# Nanobody substitutions against a zinc ABC transporter substrate-binding protein

The target is a zinc ABC transporter substrate-binding protein from Bacteroidota.

Target sequence: MKLLINQSKPWAIVLGLLVLISACGGEKTSEELQEAFQLHEEALKIRQQAEEKVGELVAITDSVFIQTHQADLEALQESLHEWDEQLVEVPGFEEEHDHNHEGHDHHDHNAAPELSPKEHLDIQQHLLAEIKTIAERARQIQP

Starting nanobody: EVQLVESGGGLVQAGGSLRLSCVASGIISRAGWMAWYRQPPGNERDWVATIVAELTFYADSVKGRFTVSRDNAKNTLYLQMNSLEPEDTATYYCWDGKNDIWGQGTLVTVSS

This is the structural model for those sequences.
């Protein structure tokens, strides 16, 4: 009788939520923004890790390493810059992230409220997938 | 400083087409998040379409009729508007989400 017992996991929970969502449309929009924010925060952490890794690699002075990987490292730096240009804030959650008015770099970012919760979620899923790819490419470069 | 200039608006009959352009002066050739908004006469500004990286999103009222696209080599955002209806009459604005900068707008009038 092990009804998906070793699958242990998110599929069963997701199916339960889908049933409830069909009955409560308004609740679905709130959940989508919450998920979008969680993905946004995860992507920023991965972005920071990727930047730290690339910084370590760029600091290597071995001439064989430089000659072998310089183009890949330049492409990674460009990919990180392009990723940053695509960032979208999730409305309603920056207050907890800003730690009380310190969001100087995010001071003017309220324009995003015109997007639907589902659009925010789709954007954040895309951004997370991109930064994971960039981080993996950086990890594959071995000193 | 980035500035956005819209063009391509005008008077068109219902069922017709127009293509709007938004040319950026400055460094936005790699901007990921841009959008079109419109403000009908006497009303609030409404969202129309967004482009982020390779993703495009549309308001329900324009899906299937409007297409947003970008030419990074020309620093230009486009809005192709087909099957225009009188309800599409508005001033259309381009918006750069990264810098929170708006264009001056271009008027589209759709006559019945």

All structures here are computed, so every effect on binding is a prediction rather than a measurement.

## Step 1: L55N

Compared with the starting nanobody, L55N in CDR2 is predicted to bind more weakly. A hydrophobic side chain becomes a polar amide of similar size, but neither version has a reliable placement on the target, so contacts cannot explain the loss. The starting nanobody remains the template, the best design so far on which each step builds.

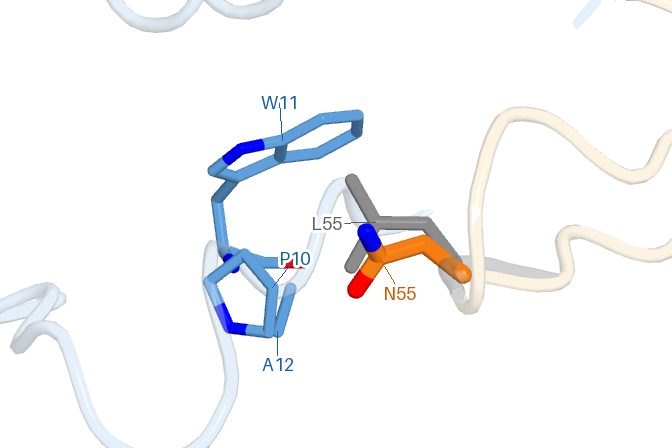
L55N near target P10, W11 and A12, with the old binder laid onto the new pose, the old side chain in gray, the new one in orange and target residues in blue. Here and below, any dashes link polar atoms that lie close in one sampled model; some don't hold up in repeat predictions, and the text doesn't count them.

## Step 2: Y58D

Following Y58D, the modelled complex shows improved binding. The binder now takes a defined position on the target, although its new CDR2 aspartate makes no lasting contact there. The benefit of replacing the tyrosine may therefore be indirect. Y58D enters the template.

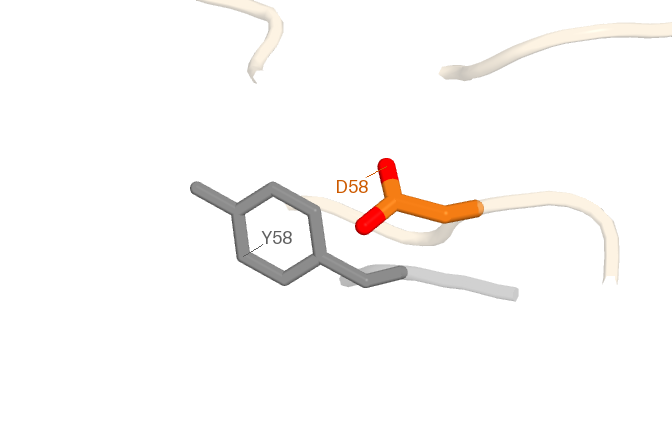
Y58D, with no target residue close enough to be drawn.

## Step 3: F57N+D100M

With F57N+D100M, predicted binding deteriorates sharply versus the template. Binder F57 in CDR2 rests against target L115, E119 and I123, whereas D100 in CDR3 has no consistent partner. The variant cannot be placed reliably. Loss of the aromatic ring is a plausible cause, but this step does not separate the substitutions, and both are dropped.

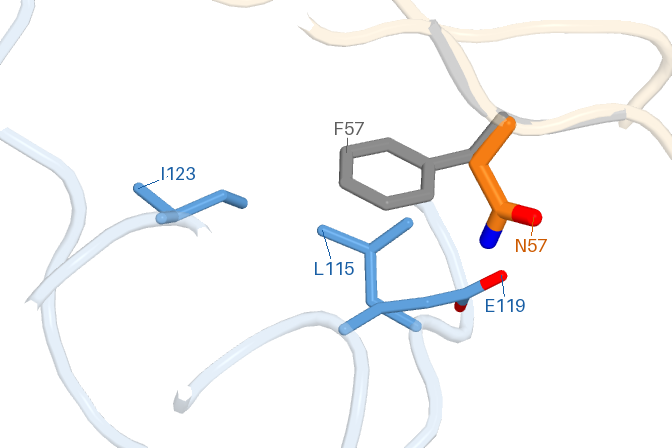
F57N beside target L115, E119 and I123, with the variant laid onto the earlier design's pose.

## Step 4: F57V

Computed binding after F57V deteriorates greatly, and the binder loses its defined position. Valine is still hydrophobic, but is probably too short to cover target L115, E119 and I123 as the phenyl ring does. This patch seems to need size and shape as well as nonpolar character. The template keeps F57.

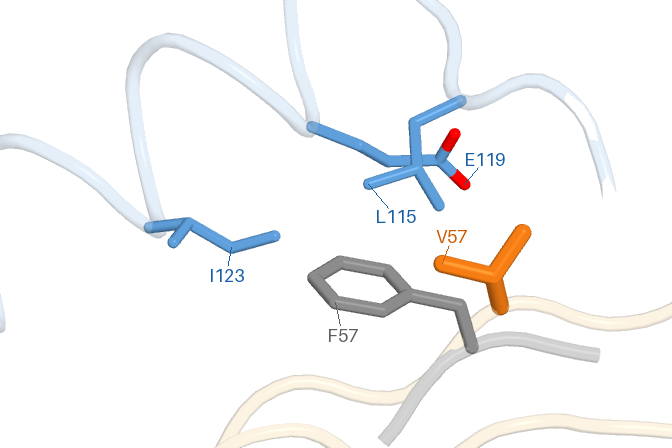
F57V with target L115, E119 and I123.

## Step 5: I28K

The binder bearing I28K is expected to hold the target about as well as the template. Its CDR1 isoleucine only grazes target E85, and the lysine finds no steady partner despite its opposite charge. Apparently little is lost or gained at this edge of the interface, and I28 stays.

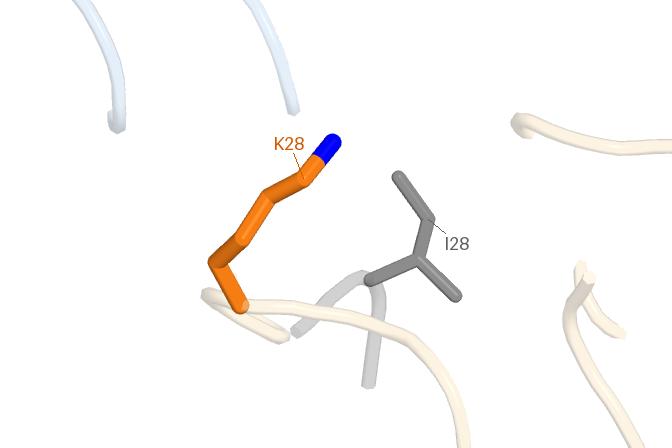
I28K, with the old binder laid onto the new pose and no target residue near enough to draw.

## Step 6: D100W

With D100W installed, the nanobody is predicted to be an inferior binder. The template's aspartate has no persistent target contact, so no broken interaction explains why the variant's placement becomes uncertain. The bulky indole may be hard to accommodate in this part of CDR3. D100 is retained.

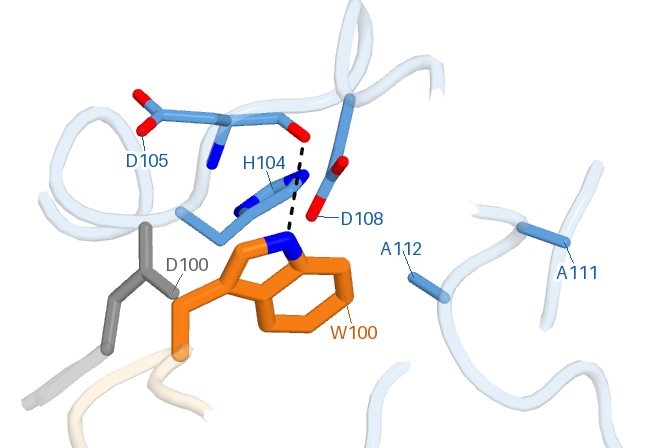
D100W with target H104, D105, D108, A111 and A112.

## Step 7: V52I+E54G

Against the template, V52I+E54G gives weaker predicted binding. Before the change, binder V52 lies against target V88 and I123, and binder E54 against target H126. Afterwards there is no dependable pose. The extra carbon of isoleucine could crowd the interface, while glycine removes a contacting side chain and could loosen CDR2. Either might be responsible, and neither is kept.

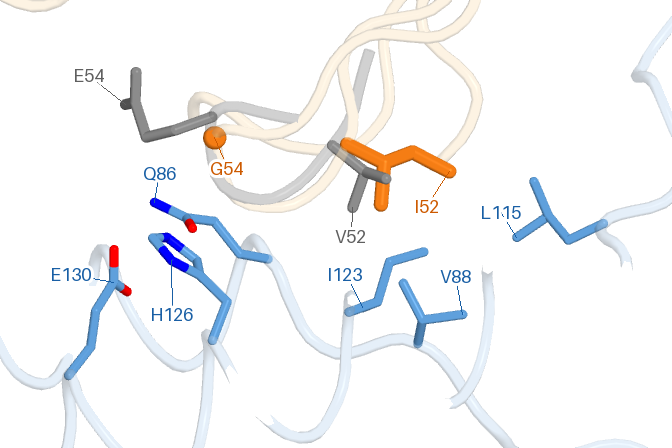
V52I+E54G with target Q86, V88, L115, I123, H126 and E130.

## Step 8: A31K+W33P

Following A31K+W33P in CDR1, the complex shows improved binding in the model. Binder A31 only brushes target E82, E85 and Q86, whereas the longer lysine lies along E82 and Q86 and forms a salt bridge with target E130. Binder W33 sits against target V88 and P113, while the proline just skims target E85 and P113.

Elsewhere, framework W47 gains contact with target E114, and binder V52 exchanges target I123 for Q86. Lysine plausibly suits the acidic surface, and proline may reshape the loop, but their contributions are not separated. Both join the template.

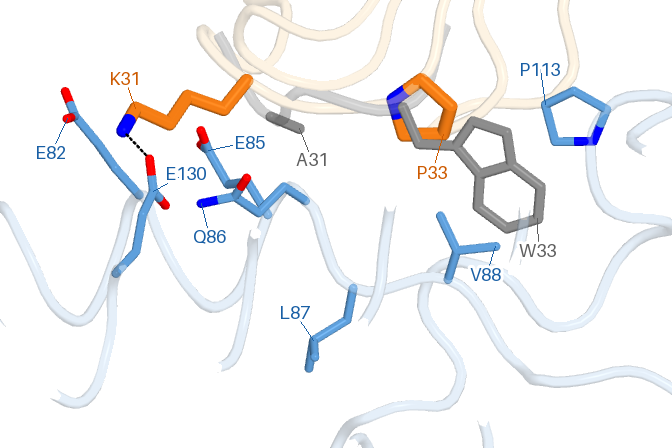
A31K+W33P with target E82, E85, Q86, L87, V88, P113 and E130.

## Step 9: S29K+F57N

With S29K+F57N, modelled binding falls far below that of the template. Binder S29 normally touches target E85, and binder F57 covers target L115, E119 and I123, but the variant has no settled position. The result fits the earlier losses on replacing F57, although a cost from S29K cannot be excluded. The template is unchanged.

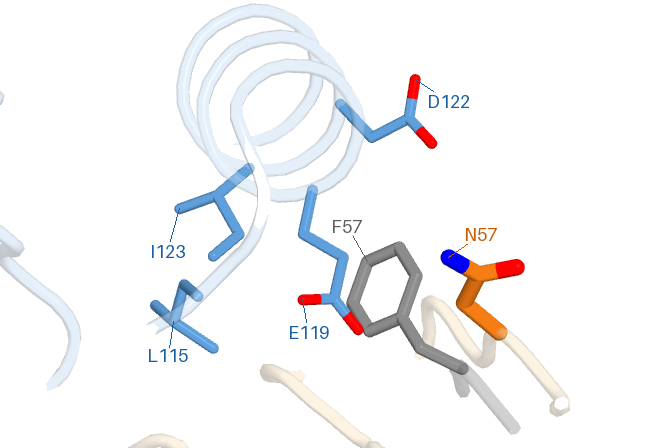
F57N with target L115, E119, D122 and I123.

## Step 10: K31Y

Predicted binding after K31Y remains comparable. Tyrosine preserves the packing against target E82 and Q86 but gives up the salt bridge to E130. Binder G32 gains a backbone-to-backbone hydrogen bond with target E85, and binder P33 and Y37 meet target V88 and E114, respectively.

In exchange, binder S29, W47 and V52 lose their respective contacts with target E85, E114 and Q86. These gains and losses may roughly cancel. The template keeps K31.

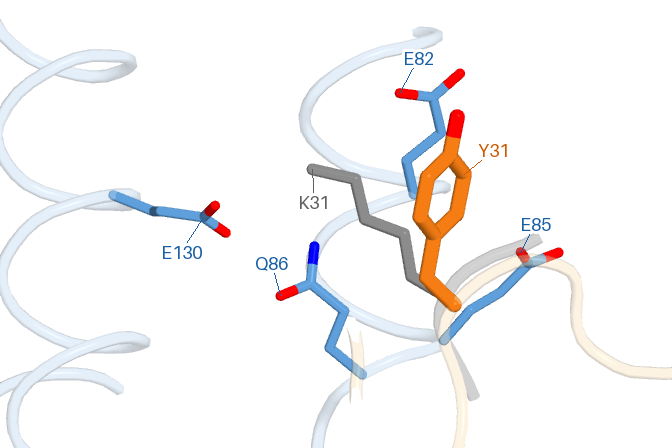
K31Y with target E82, E85, Q86 and E130.

## Step 11: K31I

The binder bearing K31I is expected to hold the target less well than the template. Isoleucine still touches target E82 and Q86, but the bridge to E130 disappears, as does the contact between binder V52 and target Q86. Since tyrosine is tolerated, loss of charge alone is an unlikely explanation. The shorter, branched isoleucine brings no compensating contacts, which may be the difference. K31 stays.

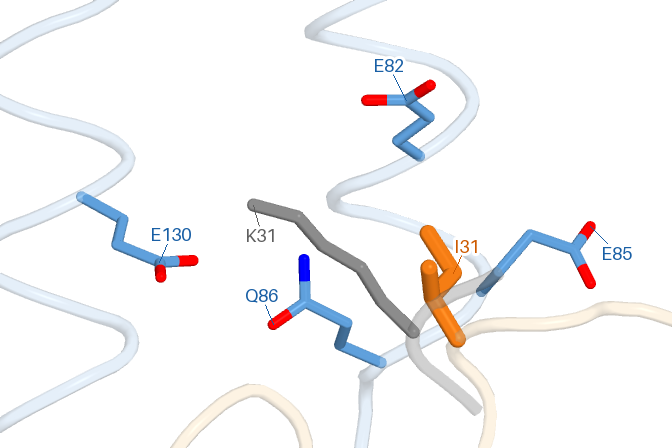
K31I with target E82, E85, Q86 and E130.

## Step 12: A53G

With A53G installed, the nanobody is predicted to be a superior binder. The CDR2 alanine presses against target Q86, which glycine scarcely reaches. Meanwhile, binder K31 gains a backbone hydrogen bond to target E85 and loses its salt bridge with E130. Removing the methyl group may relieve crowding or free the backbone, letting neighbouring CDR1 settle against the target helix. A53G is carried forward.

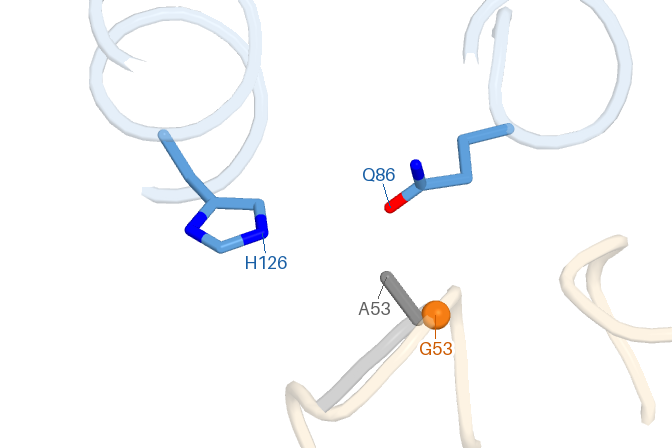
A53G with target Q86 and H126.

## Step 13: N99R

With N99R, computed binding holds steady versus the template. Neither asparagine nor arginine at this CDR3 position keeps a contact with the target. Extra positive charge seems to offer little without a partner, even against so acidic a protein. The substitution is not adopted.

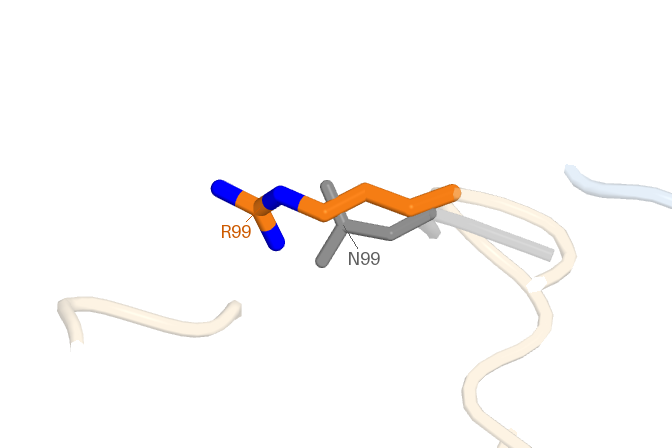
N99R, with no target residue close enough to be shown.

## Step 14: K31R

Modelled binding after K31R stays about the same. Arginine retains the packing against target E82 and Q86 and the backbone hydrogen bond to E85, and adds a hydrogen bond to Q86 and a salt bridge with E130. However, neighbouring binder R30 loses its salt bridge with target E82, which may offset those gains. The template retains lysine.

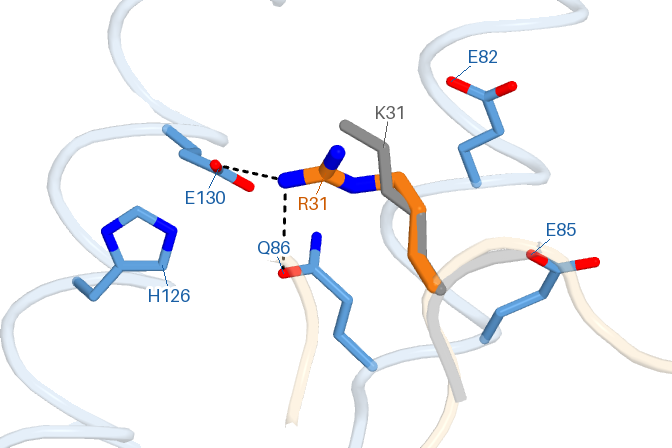
K31R with target E82, E85, Q86, H126 and E130.

## Step 15: L55N

Relative to the current template, L55N is predicted to bind far more weakly. Leucine spans target I123 and H126, while asparagine keeps only H126. New contacts from binder T50 to target P113 and from binder V52 to target I123 do not make up the difference. The direction matches step 1, and here the contacts suggest that a polar amide is a poor partner for the nonpolar I123. L55 stays.

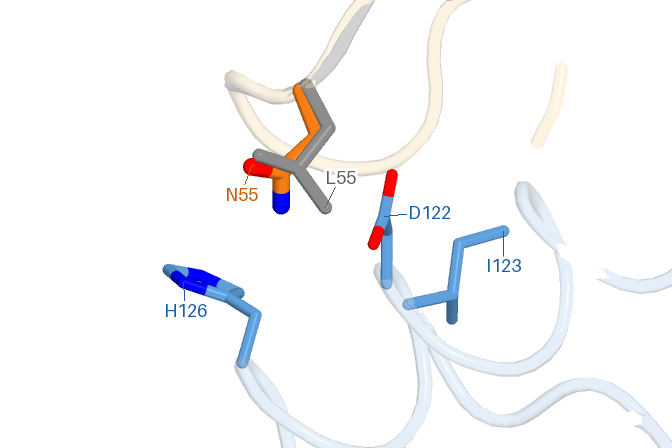
L55N with target D122, I123 and H126.

## Step 16: R30Y+K31H

Following R30Y+K31H, the modelled complex shows severely impaired binding. Binder R30 makes a salt bridge with target E82 and a backbone hydrogen bond to E85, whereas tyrosine merely grazes E85. Binder S29 also loses its contact with that residue. Histidine preserves the lysine's packing and backbone hydrogen bond, so the contacts point toward R30Y, although neither substitution is tested alone. Both are discarded.

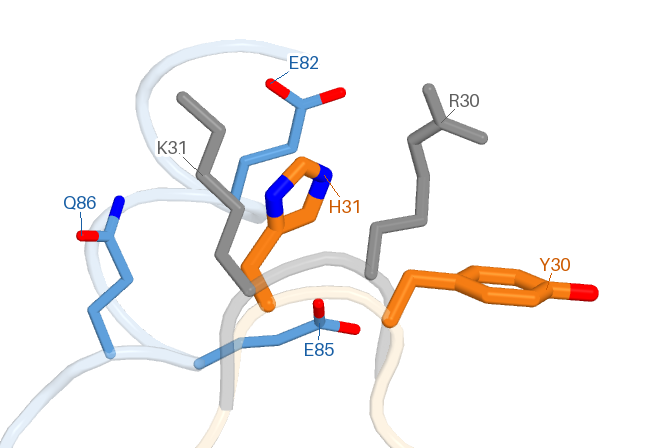
R30Y+K31H with target E82, E85 and Q86, with the old binder laid onto the new pose.

## Step 17: S29T

With S29T, predicted binding is level with the template. Threonine sits against target E85 as serine does, and binder V52 gains a contact with target V88 without evident benefit. The position appears to accept either small hydroxyl side chain. The template keeps S29.

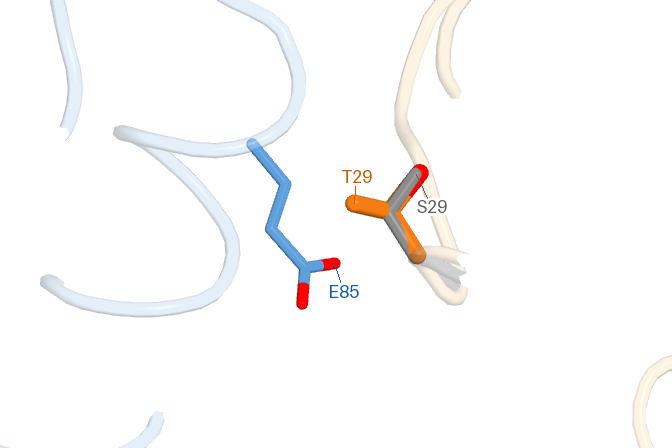
S29T with target E85.

## Step 18: R30Y+K31E

With R30Y+K31E installed, the nanobody is expected to be a far poorer binder. Template R30 and K31 together engage target E82, E85 and Q86, but the variant has no reliable pose. Removing both positive charges and adding a carboxylate beside target glutamates plausibly causes repulsion. R30Y is shared with step 16, however, so the loss cannot be assigned to K31E alone. Neither is kept.

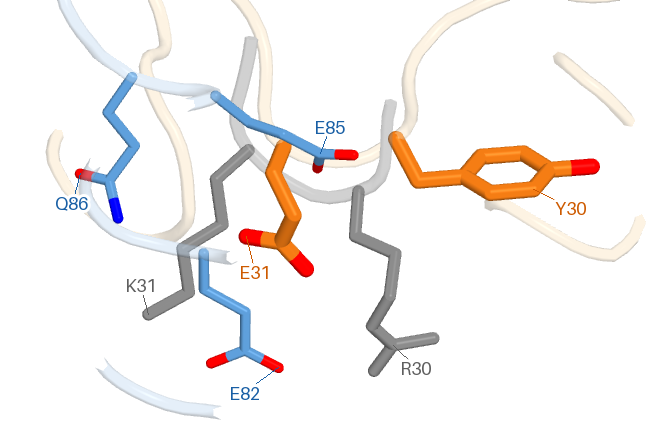
R30Y+K31E with target E82, E85 and Q86.

## Final design: A31K+W33P+A53G+Y58D

The best design overall is the template from step 12. It is predicted to bind far better than the starting nanobody, and its interface is modelled with confidence.

Final sequence: EVQLVESGGGLVQAGGSLRLSCVASGIISRKGPMAWYRQPPGNERDWVATIVGELTFDADSVKGRFTVSRDNAKNTLYLQMNSLEPEDTATYYCWDGKNDIWGQGTLVTVSS

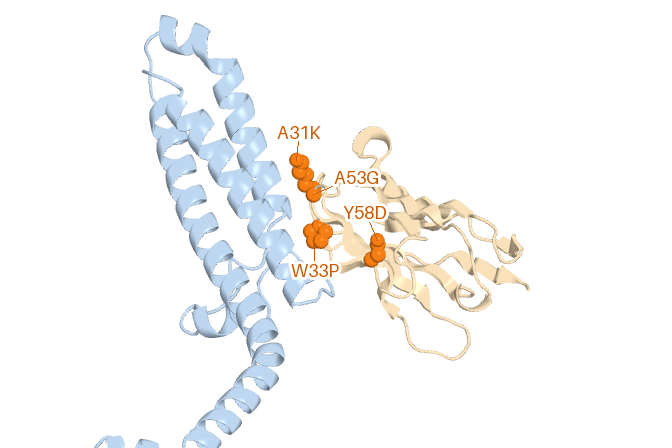
The whole final complex, with the target in pale blue, the binder in pale orange and the side chains changed by A31K+W33P+A53G+Y58D as orange spheres.

## What this target wants from a binder

The predictions favor large hydrophobic side chains in CDR2. Binder F57 covers target L115, E119 and I123, and binder L55 covers target I123 and H126. These positions have the clearest support, because a single substitution at either causes a large predicted loss.

Against the acidic target helix bearing E82, E85 and Q86, they favor a CDR1 that combines positive charge with backbone hydrogen bonds. Binder R30 pairs with target E82, and serine or threonine fits at binder position 29. Lysine, arginine and tyrosine all serve at position 31, suggesting that reach matters more there than a salt bridge to target E130.

The target's loop is met by several parts of the binder: P33 lies against target N110, W47 against E114, W95 against A111 and P113, and D100 against A111. Binder G97 adds a backbone-to-backbone hydrogen bond with target A111. The roles of W47, W95 and G97 rest on contacts alone, as none is varied. The predictions also favor binder G53 and D58, probably for indirect reasons, and P33 as introduced together with K31.

The binder changes they disfavor are a smaller side chain at 57, a polar one at 55, isoleucine at 31, tryptophan at 100, the V52I+E54G pair, and replacing both basic residues at 30 and 31. Adding positive charge where it finds no partner, as at 28 or 99, brings no predicted gain.